Target, the YfcL protein from Gallaecimonas (possibly a single domain of it): MAYQQFLDNIQTQLDDLVVTGSDDDLFASGYLQGHVSLSAGQYELEETEPQVAELKVRVKASLNKAIEAGELNPQDQALVVGLWERVSQ

Starting design, an 88-residue minibinder: MTFEELKEKIDEIIEEIRENAGDEEELLKLKLRALEYLFEYSSEARKEYAENPDDPEVIKEVKKRIKEWLKLNKEFSETFAEIKEENQ

Modelled complex:
Amino acid sequence: MAYQQFLDNIQTQLDDLVVTGSDDDLFASGYLQGHVSLSAGQYELEETEPQVAELKVRVKASLNKAIEAGELNPQDQALVVGLWERVSQ
Amino acid sequence: MTFEELKEKIDEIIEEIRENAGDEEELLKLKLRALEYLFEYSSEARKEYAENPDDPEVIKEVKKRIKEWLKLNKEFSETFAEIKEENQ
Repeated sequence: MAYQQFLDNIQTQLDDLVVTGSDDDLFASGYLQGHVSLSAGQYELEETEPQVAELKVRVKASLNKAIEAGELNPQDQALVVGLWERVSQ
Repeated sequence: MTFEELKEKIDEIIEEIRENAGDEEELLKLKLRALEYLFEYSSEARKEYAENPDDPEVIKEVKKRIKEWLKLNKEFSETFAEIKEENQ
């Protein structure tokens, strides 16, 4: 899947979730969109031909760092990680 | 920061992006700066929710902030892509 199409598909899925999901889904979506967008922006400054596989590595690292810093309680952690796994296929 | 303040910062960066549209590296740096402001705002909203996950008034206010953020984030992404396309 092309890099930009991958990002667009994530955005579409998260937008749909905002309309149809619970309050927990809304909050997890906003959190995840922030991490994805920031990771992609940093990566694109470093790499002229960005790849989906490397972006996934960077997003996962970004989320893990936040989790290790204690930013999410266990319930929110599970929601965010699960959402990421679902939208990044 | 307030959503109004975030919007003002993003609008200013969009103008800088238009002025530097022919400089790919500067465009990407400006995009990253905008994304950092957007990330900070969403992180603040998420933190409020995490601190008070069962308070209906907190949920209502944070939901409003997240919806505002999502609209601005999408608008910025679309505007950046449009400016980049116009200068290729």

The site was largely helical, and the binder met it with its second and third helices. Helix 2 ran from target E44 and L45, past G34, H35 and L38, to F27, Y31 and D76. Helix 3 also reached target F27 and continued over L26, G30 and Q33 to V18 and D15. All structures and binding effects described here came from computation, not experiment. Each design was compared with the parent sequence, meaning the best one up to that point.

## Design 1: E25->K

E25->K was predicted to be binding-neutral. The glutamate, in binder helix 2, had only grazed target L45. Lysine lay against target E47 and formed a salt bridge with it, while binder L28 lost contact with L45. A peripheral charge pair competes with water and may have been worth little. The change was not kept.

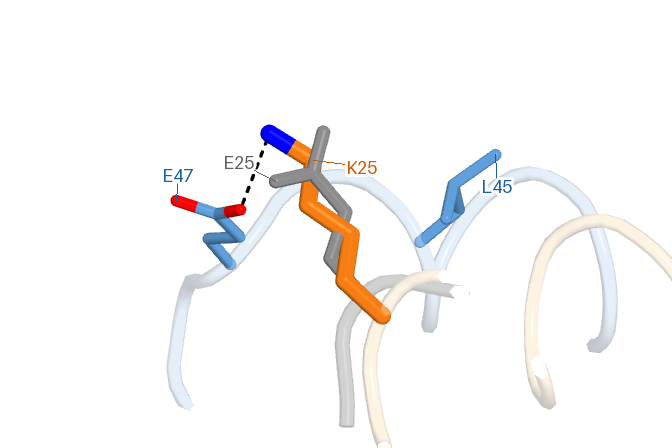
E25->K beside target L45 and E47, with the old side chain in gray, the new one in orange and target residues in blue. Each close-up shows one of several predicted models, with close polar atoms joined by dashes; the text follows the consensus of the predictions, so the two can differ.

## Design 2: F39->H

Compared with the parent sequence, F39->H was predicted to reduce affinity. In helix 2, the phenylalanine had rested on target G34, H35 and L38, and histidine touched the same residues. Its smaller, more polar ring may have covered this patch less favorably. The parent kept F39.

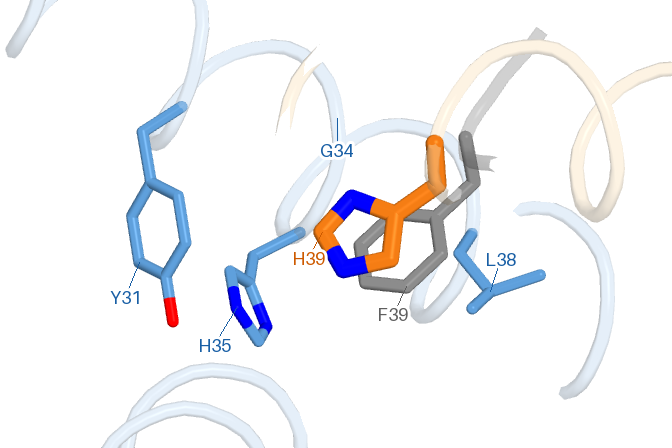
F39->H with target Y31, G34, H35 and L38.

## Design 3: K31->A

Taken on its own, K31->A appeared to disfavor binding strongly in the model. The helix 2 lysine had formed a salt bridge with target E44, whereas alanine made no lasting contact. The distant bridge from binder K74 to target D15 also disappeared, so the penalty may have reflected a wider shift in the interface as well as the missing charge. K31 stayed.

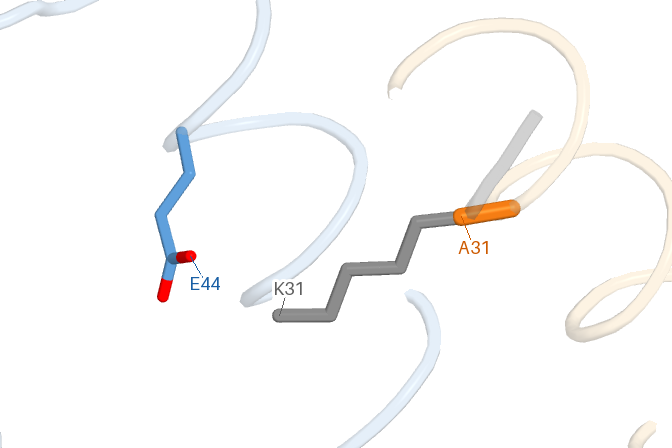
K31->A opposite target E44.

## Design 4: R46->F

R46->F was assessed, and the predicted verdict was a gain. The helix 2 arginine had lain against target F27, Y31 and D76, forming a salt bridge with the aspartate. Phenylalanine gave up D76, retained F27 and Y31, and reached G30. Elsewhere, binder K63 added contacts with target D23 and F27, and binder Y49 lost its hydrogen bond to target D24.

Glycine leaves a helix surface open, and with aromatic neighbors it can form a shallow seat for a flat ring. That fit plausibly outweighed the lost polar bonds. This design became the parent sequence.

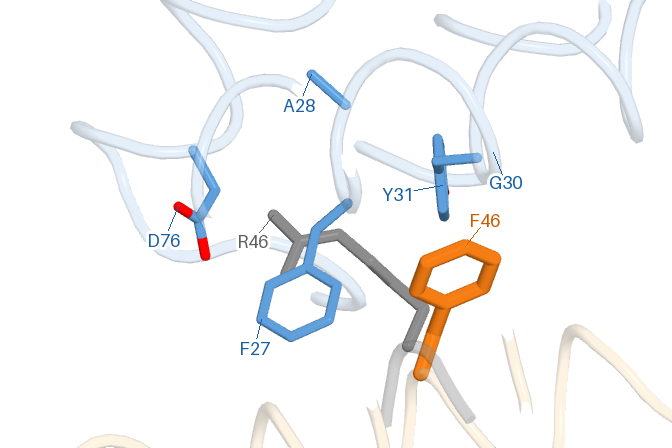
R46->F among target F27, G30, Y31 and D76.

## Design 5: L70->F

L70->F was neutral for predicted binding. The leucine, in helix 3, had touched target V18. Phenylalanine kept that contact and spread over L14, D15, S29, G30 and Q33. There was evidently room for a ring, but covering partly polar surface may have brought little net benefit. The change was set aside.

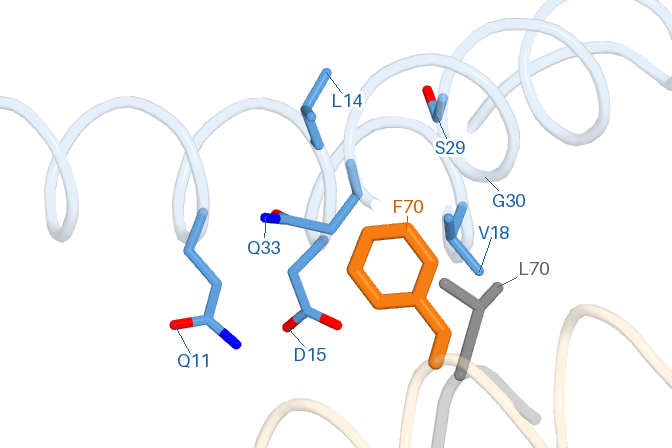
L70->F with target L14, D15, V18, S29, G30 and Q33.

## Design 6: L70->Q

Relative to the parent sequence, L70->Q was expected to lower affinity. Glutamine still touched target V18 and added hydrogen bonds to D15 and Q33, but binder K74 lost its salt bridge to D15. The amide may have displaced a more useful partner or repaid its loss of water poorly. Together with the phenylalanine result, this suggested a preference for a nonpolar side chain, and L70 remained.

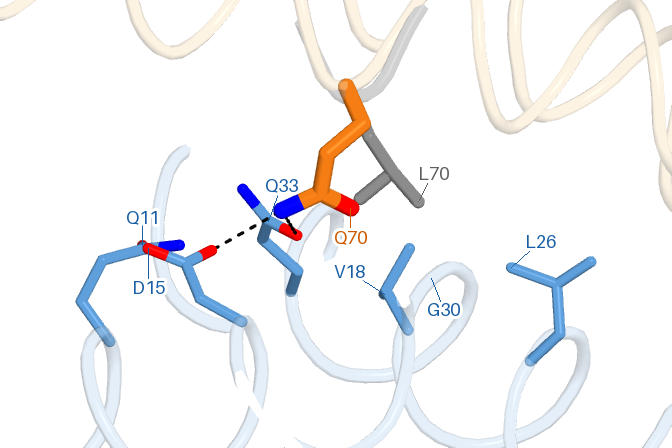
L70->Q near target D15, V18 and Q33.

## Design 7: F39->H

On the parent carrying F46, F39->H appeared to disfavor modelled binding. Histidine held on to target H35 and L38 but lost the contact that phenylalanine had made with G34. Poorer coverage of the helix surface was again a possible cause, and the change was dropped.

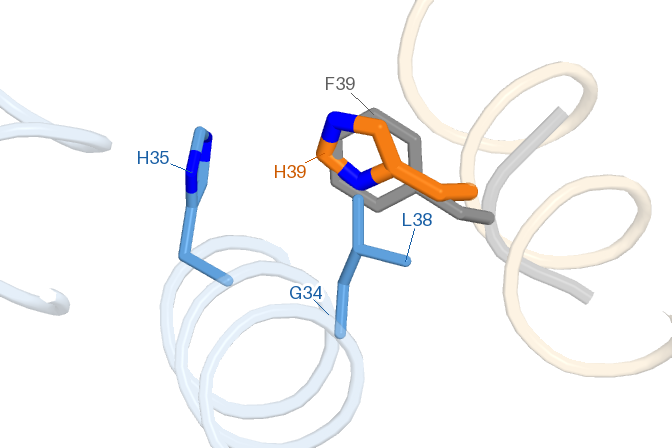
F39->H facing target G34, H35 and L38.

## Design 8: L32->M

For L32->M, the computed verdict was a large loss. The helix 2 leucine had sat against target G41 and Q42, and methionine kept both while extending to L38. The contacts did not explain the result. Ordering a more flexible side chain carries a cost, but whether it mattered here was unclear. Leucine was retained.

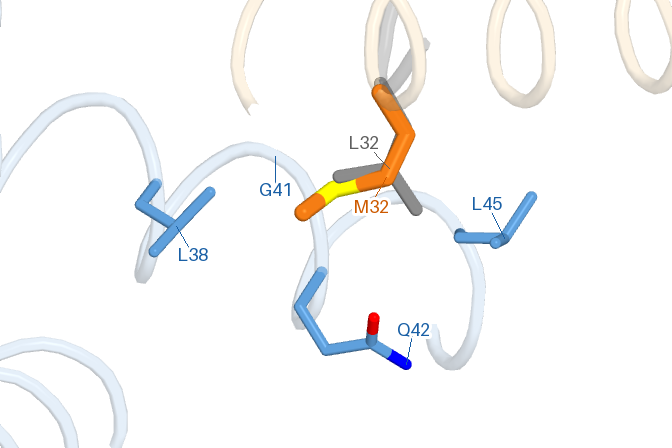
L32->M with target L38, G41, Q42 and L45.

## Design 9: K63->A

K63->A was predicted to be neutral for binding. From helix 3, the lysine had touched target D23, L26 and F27 and formed a salt bridge with D23. Alanine kept only F27, which binder I59 now also reached. The bridge therefore seemed dispensable, or was offset by the new nonpolar contact. The parent was unchanged.

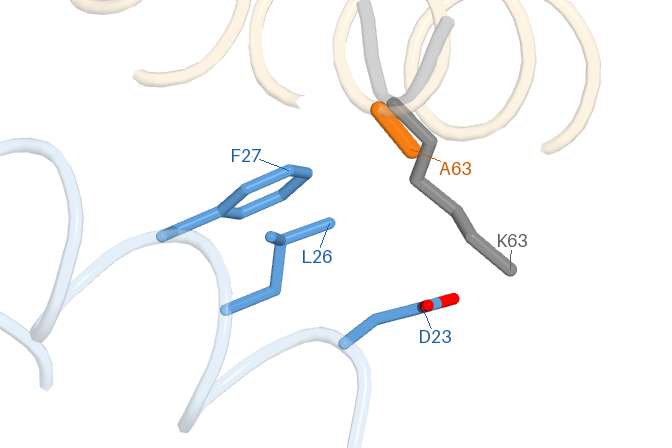
K63->A beside target D23, L26 and F27.

## Design 10: E36->F

Against the parent sequence, E36->F was predicted to weaken binding. The helix 2 glutamate had scarcely reached target L38, whereas phenylalanine settled against it. The added contact did not account for a loss, although a bulky nonpolar ring may have been ill suited to a position at the margin of the interface. It was not carried forward.

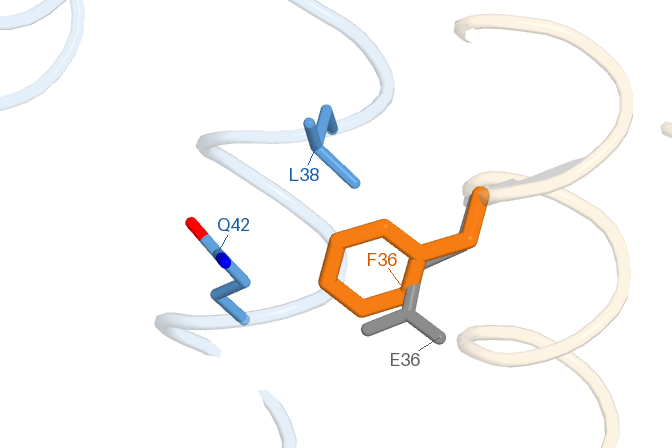
E36->F near target L38 and Q42.

## Design 11: L32->F

By itself, L32->F appeared binding-neutral in the calculations. The ring kept leucine's contacts with target G41 and Q42 and added L38 and L45, while binder L28 lost L45. One binder residue may simply have taken over surface from another. Since phenylalanine was tolerated, neither size nor contact with L38 readily explained the methionine result. L32 stayed.

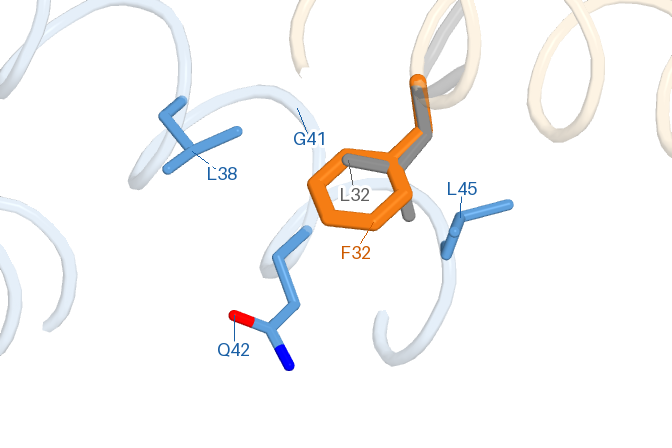
L32->F against target L38, G41, Q42 and L45.

## Design 12: Y49->K

Y49->K was evaluated, with a gain as the predicted verdict. The helix 2 tyrosine had rested on target F27, its hydrogen bond to D24 already gone in this parent. Lysine preserved the F27 contact and formed a salt bridge with target D76. Binder I59 also reached F27, while binder K63 left target L26.

Lysine can lay its carbon chain on a ring and present its charge beyond it. The benefit probably came from giving D76 a partner again after the removal of R46, while F46 kept its aromatic seat. The design carrying R46->F/Y49->K became the parent sequence.

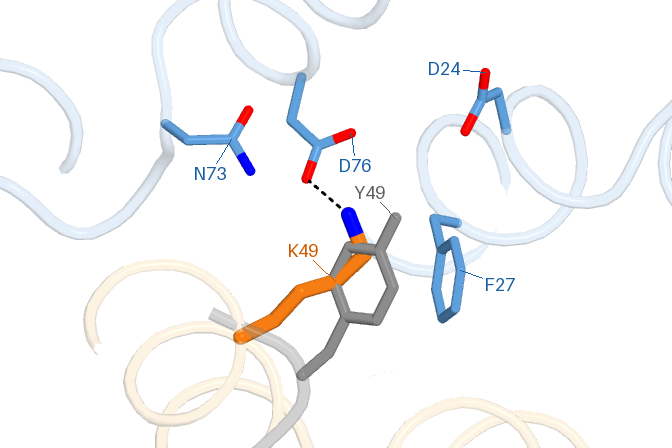
Y49->K with target D24, F27, N73 and D76.

## Design 13: F39->H

With K49 in place, F39->H was binding-neutral in the prediction. Histidine again touched target H35 and L38 without G34, and binder F46 lost target G30. These contacts did not show why an earlier penalty had faded. Perhaps the new parent depended less on position 39. The change was not adopted.

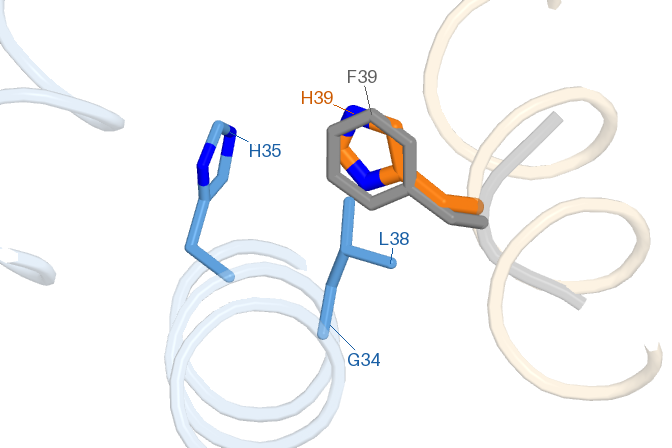
F39->H alongside target G34, H35 and L38.

## Design 14: F39->N

Compared with the parent sequence, F39->N was predicted to preserve affinity. Of the phenylalanine's target partners, asparagine kept only L38, giving up G34 and H35. Binder F46 lost target G30, but binder L35 gained target L38 and binder A50 reached target N73. Such adjustments may have compensated, and in this background a ring at 39 seemed optional. The parent nevertheless kept F39.

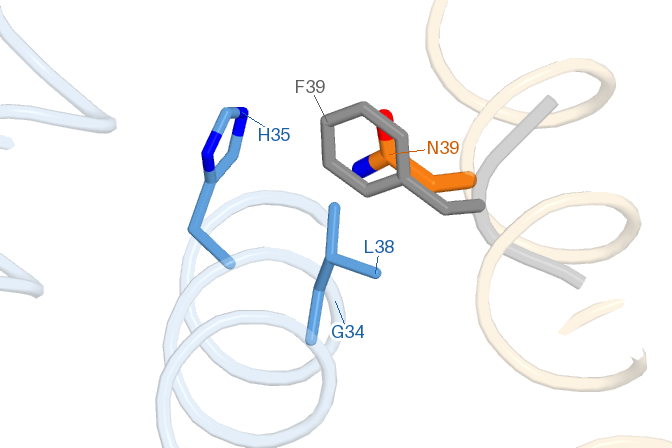
F39->N with target G34, H35 and L38.

## Design 15: E36->D

Taken alone, E36->D appeared to leave predicted binding unchanged. Like glutamate, the shorter aspartate only brushed target L38. This was consistent with a marginal position where either acid could stay in contact with water. E36 remained.

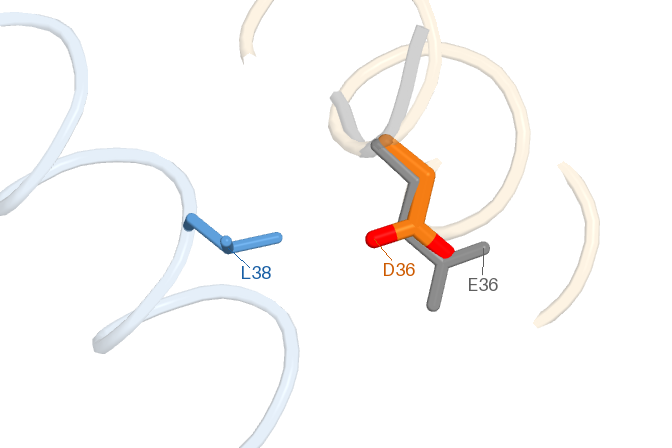
E36->D near target L38.

## Design 16: L32->T

The modelled verdict on L32->T was neutral. Threonine kept the contact with target Q42 and exchanged leucine's packing against G41 for a hydrogen bond to its backbone. Binder L35 also reached target L38. These additions may have balanced the smaller nonpolar surface, and the change was not kept.

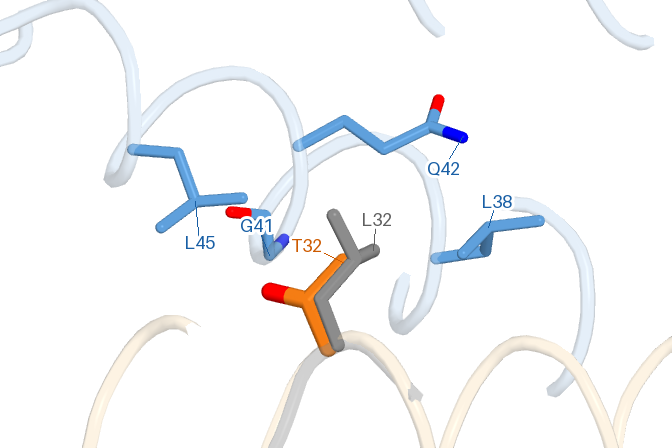
L32->T beside target L38, G41, Q42 and L45.

## Design 17: V62->F

V62->F was a loss for predicted binding. Both side chains touched target F27 from helix 3, but with phenylalanine present, binder I59 and I66 no longer did. The bridge from binder K74 to target D15 was lost as well. The larger ring probably crowded a well-fitted cluster and shifted the helix. Valine stayed.

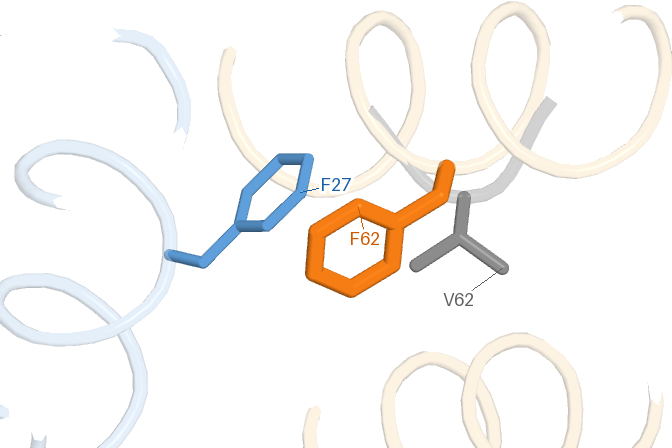
V62->F against target F27.

## Design 18: L28->F

Set against the parent sequence, L28->F was expected to maintain affinity. The helix 2 leucine had leaned on target L45, and phenylalanine lay against E44 instead. This end of the interface apparently accepted an exchange of one contact for another. The parent was retained.

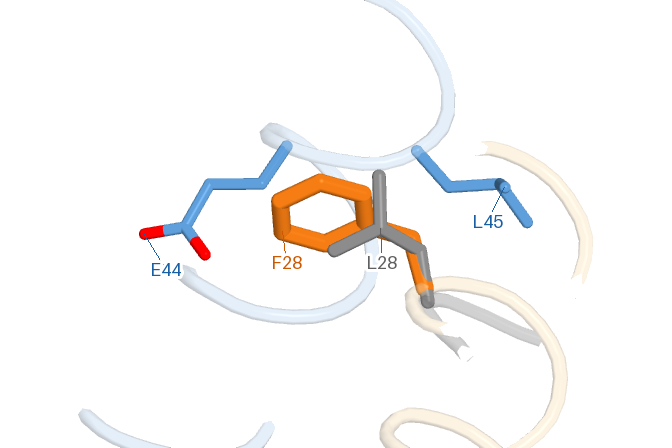
L28->F with target E44 and L45.

## The final design

The best sequence overall was design 12, carrying R46->F/Y49->K: MTFEELKEKIDEIIEEIRENAGDEEELLKLKLRALEYLFEYSSEAFKEKAENPDDPEVIKEVKKRIKEWLKLNKEFSETFAEIKEENQ

Its predicted binding was far better than that of the starting design, and its interface was modelled with confidence. Alongside the contacts of F46 and K49, binder K47 and A50 touched target loop residues E71 and L72, respectively, and binder K67 touched target L26.

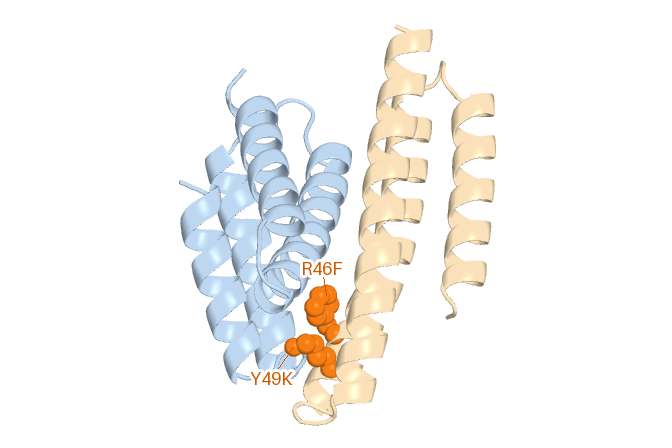
The final complex, with the target in pale blue, the binder in pale orange and the changed side chains F46 and K49 as orange spheres.

## What the target favored

The predictions favored a close-fitting cluster around target F27. At binder position 46 this meant an aromatic ring over target F27, G30 and Y31, and at 49 a lysine able to touch F27 and pair with target D76, a change tested only alongside F46. Compact V62 left room for binder I59 and I66 on the same ring. Binder W69 covered target G30, Q33 and G34 but was never varied.

Farther out, the predictions favored a nonpolar residue at binder position 70, against target V18, and retention of binder K31, although its bridge to target E44 was not evident in the final model. The bridge from binder K74 to target D15 also seemed worth preserving: every design that lost it fared worse, though K74 itself was not tested. Phenylalanine was the safest choice at binder position 39, where polar replacements were tolerated only once K49 was present. Binder positions 25, 28 and 63 accepted the changes tried, and 32 accepted phenylalanine or threonine.

The changes to avoid, according to the predictions, were above all K31->A and L32->M, followed by a bulky ring at binder position 36 or 62 and glutamine at 70. Additional contacts alone were a poor guide, since both predicted gains came from matching side-chain chemistry to the surface around target F27 and D76.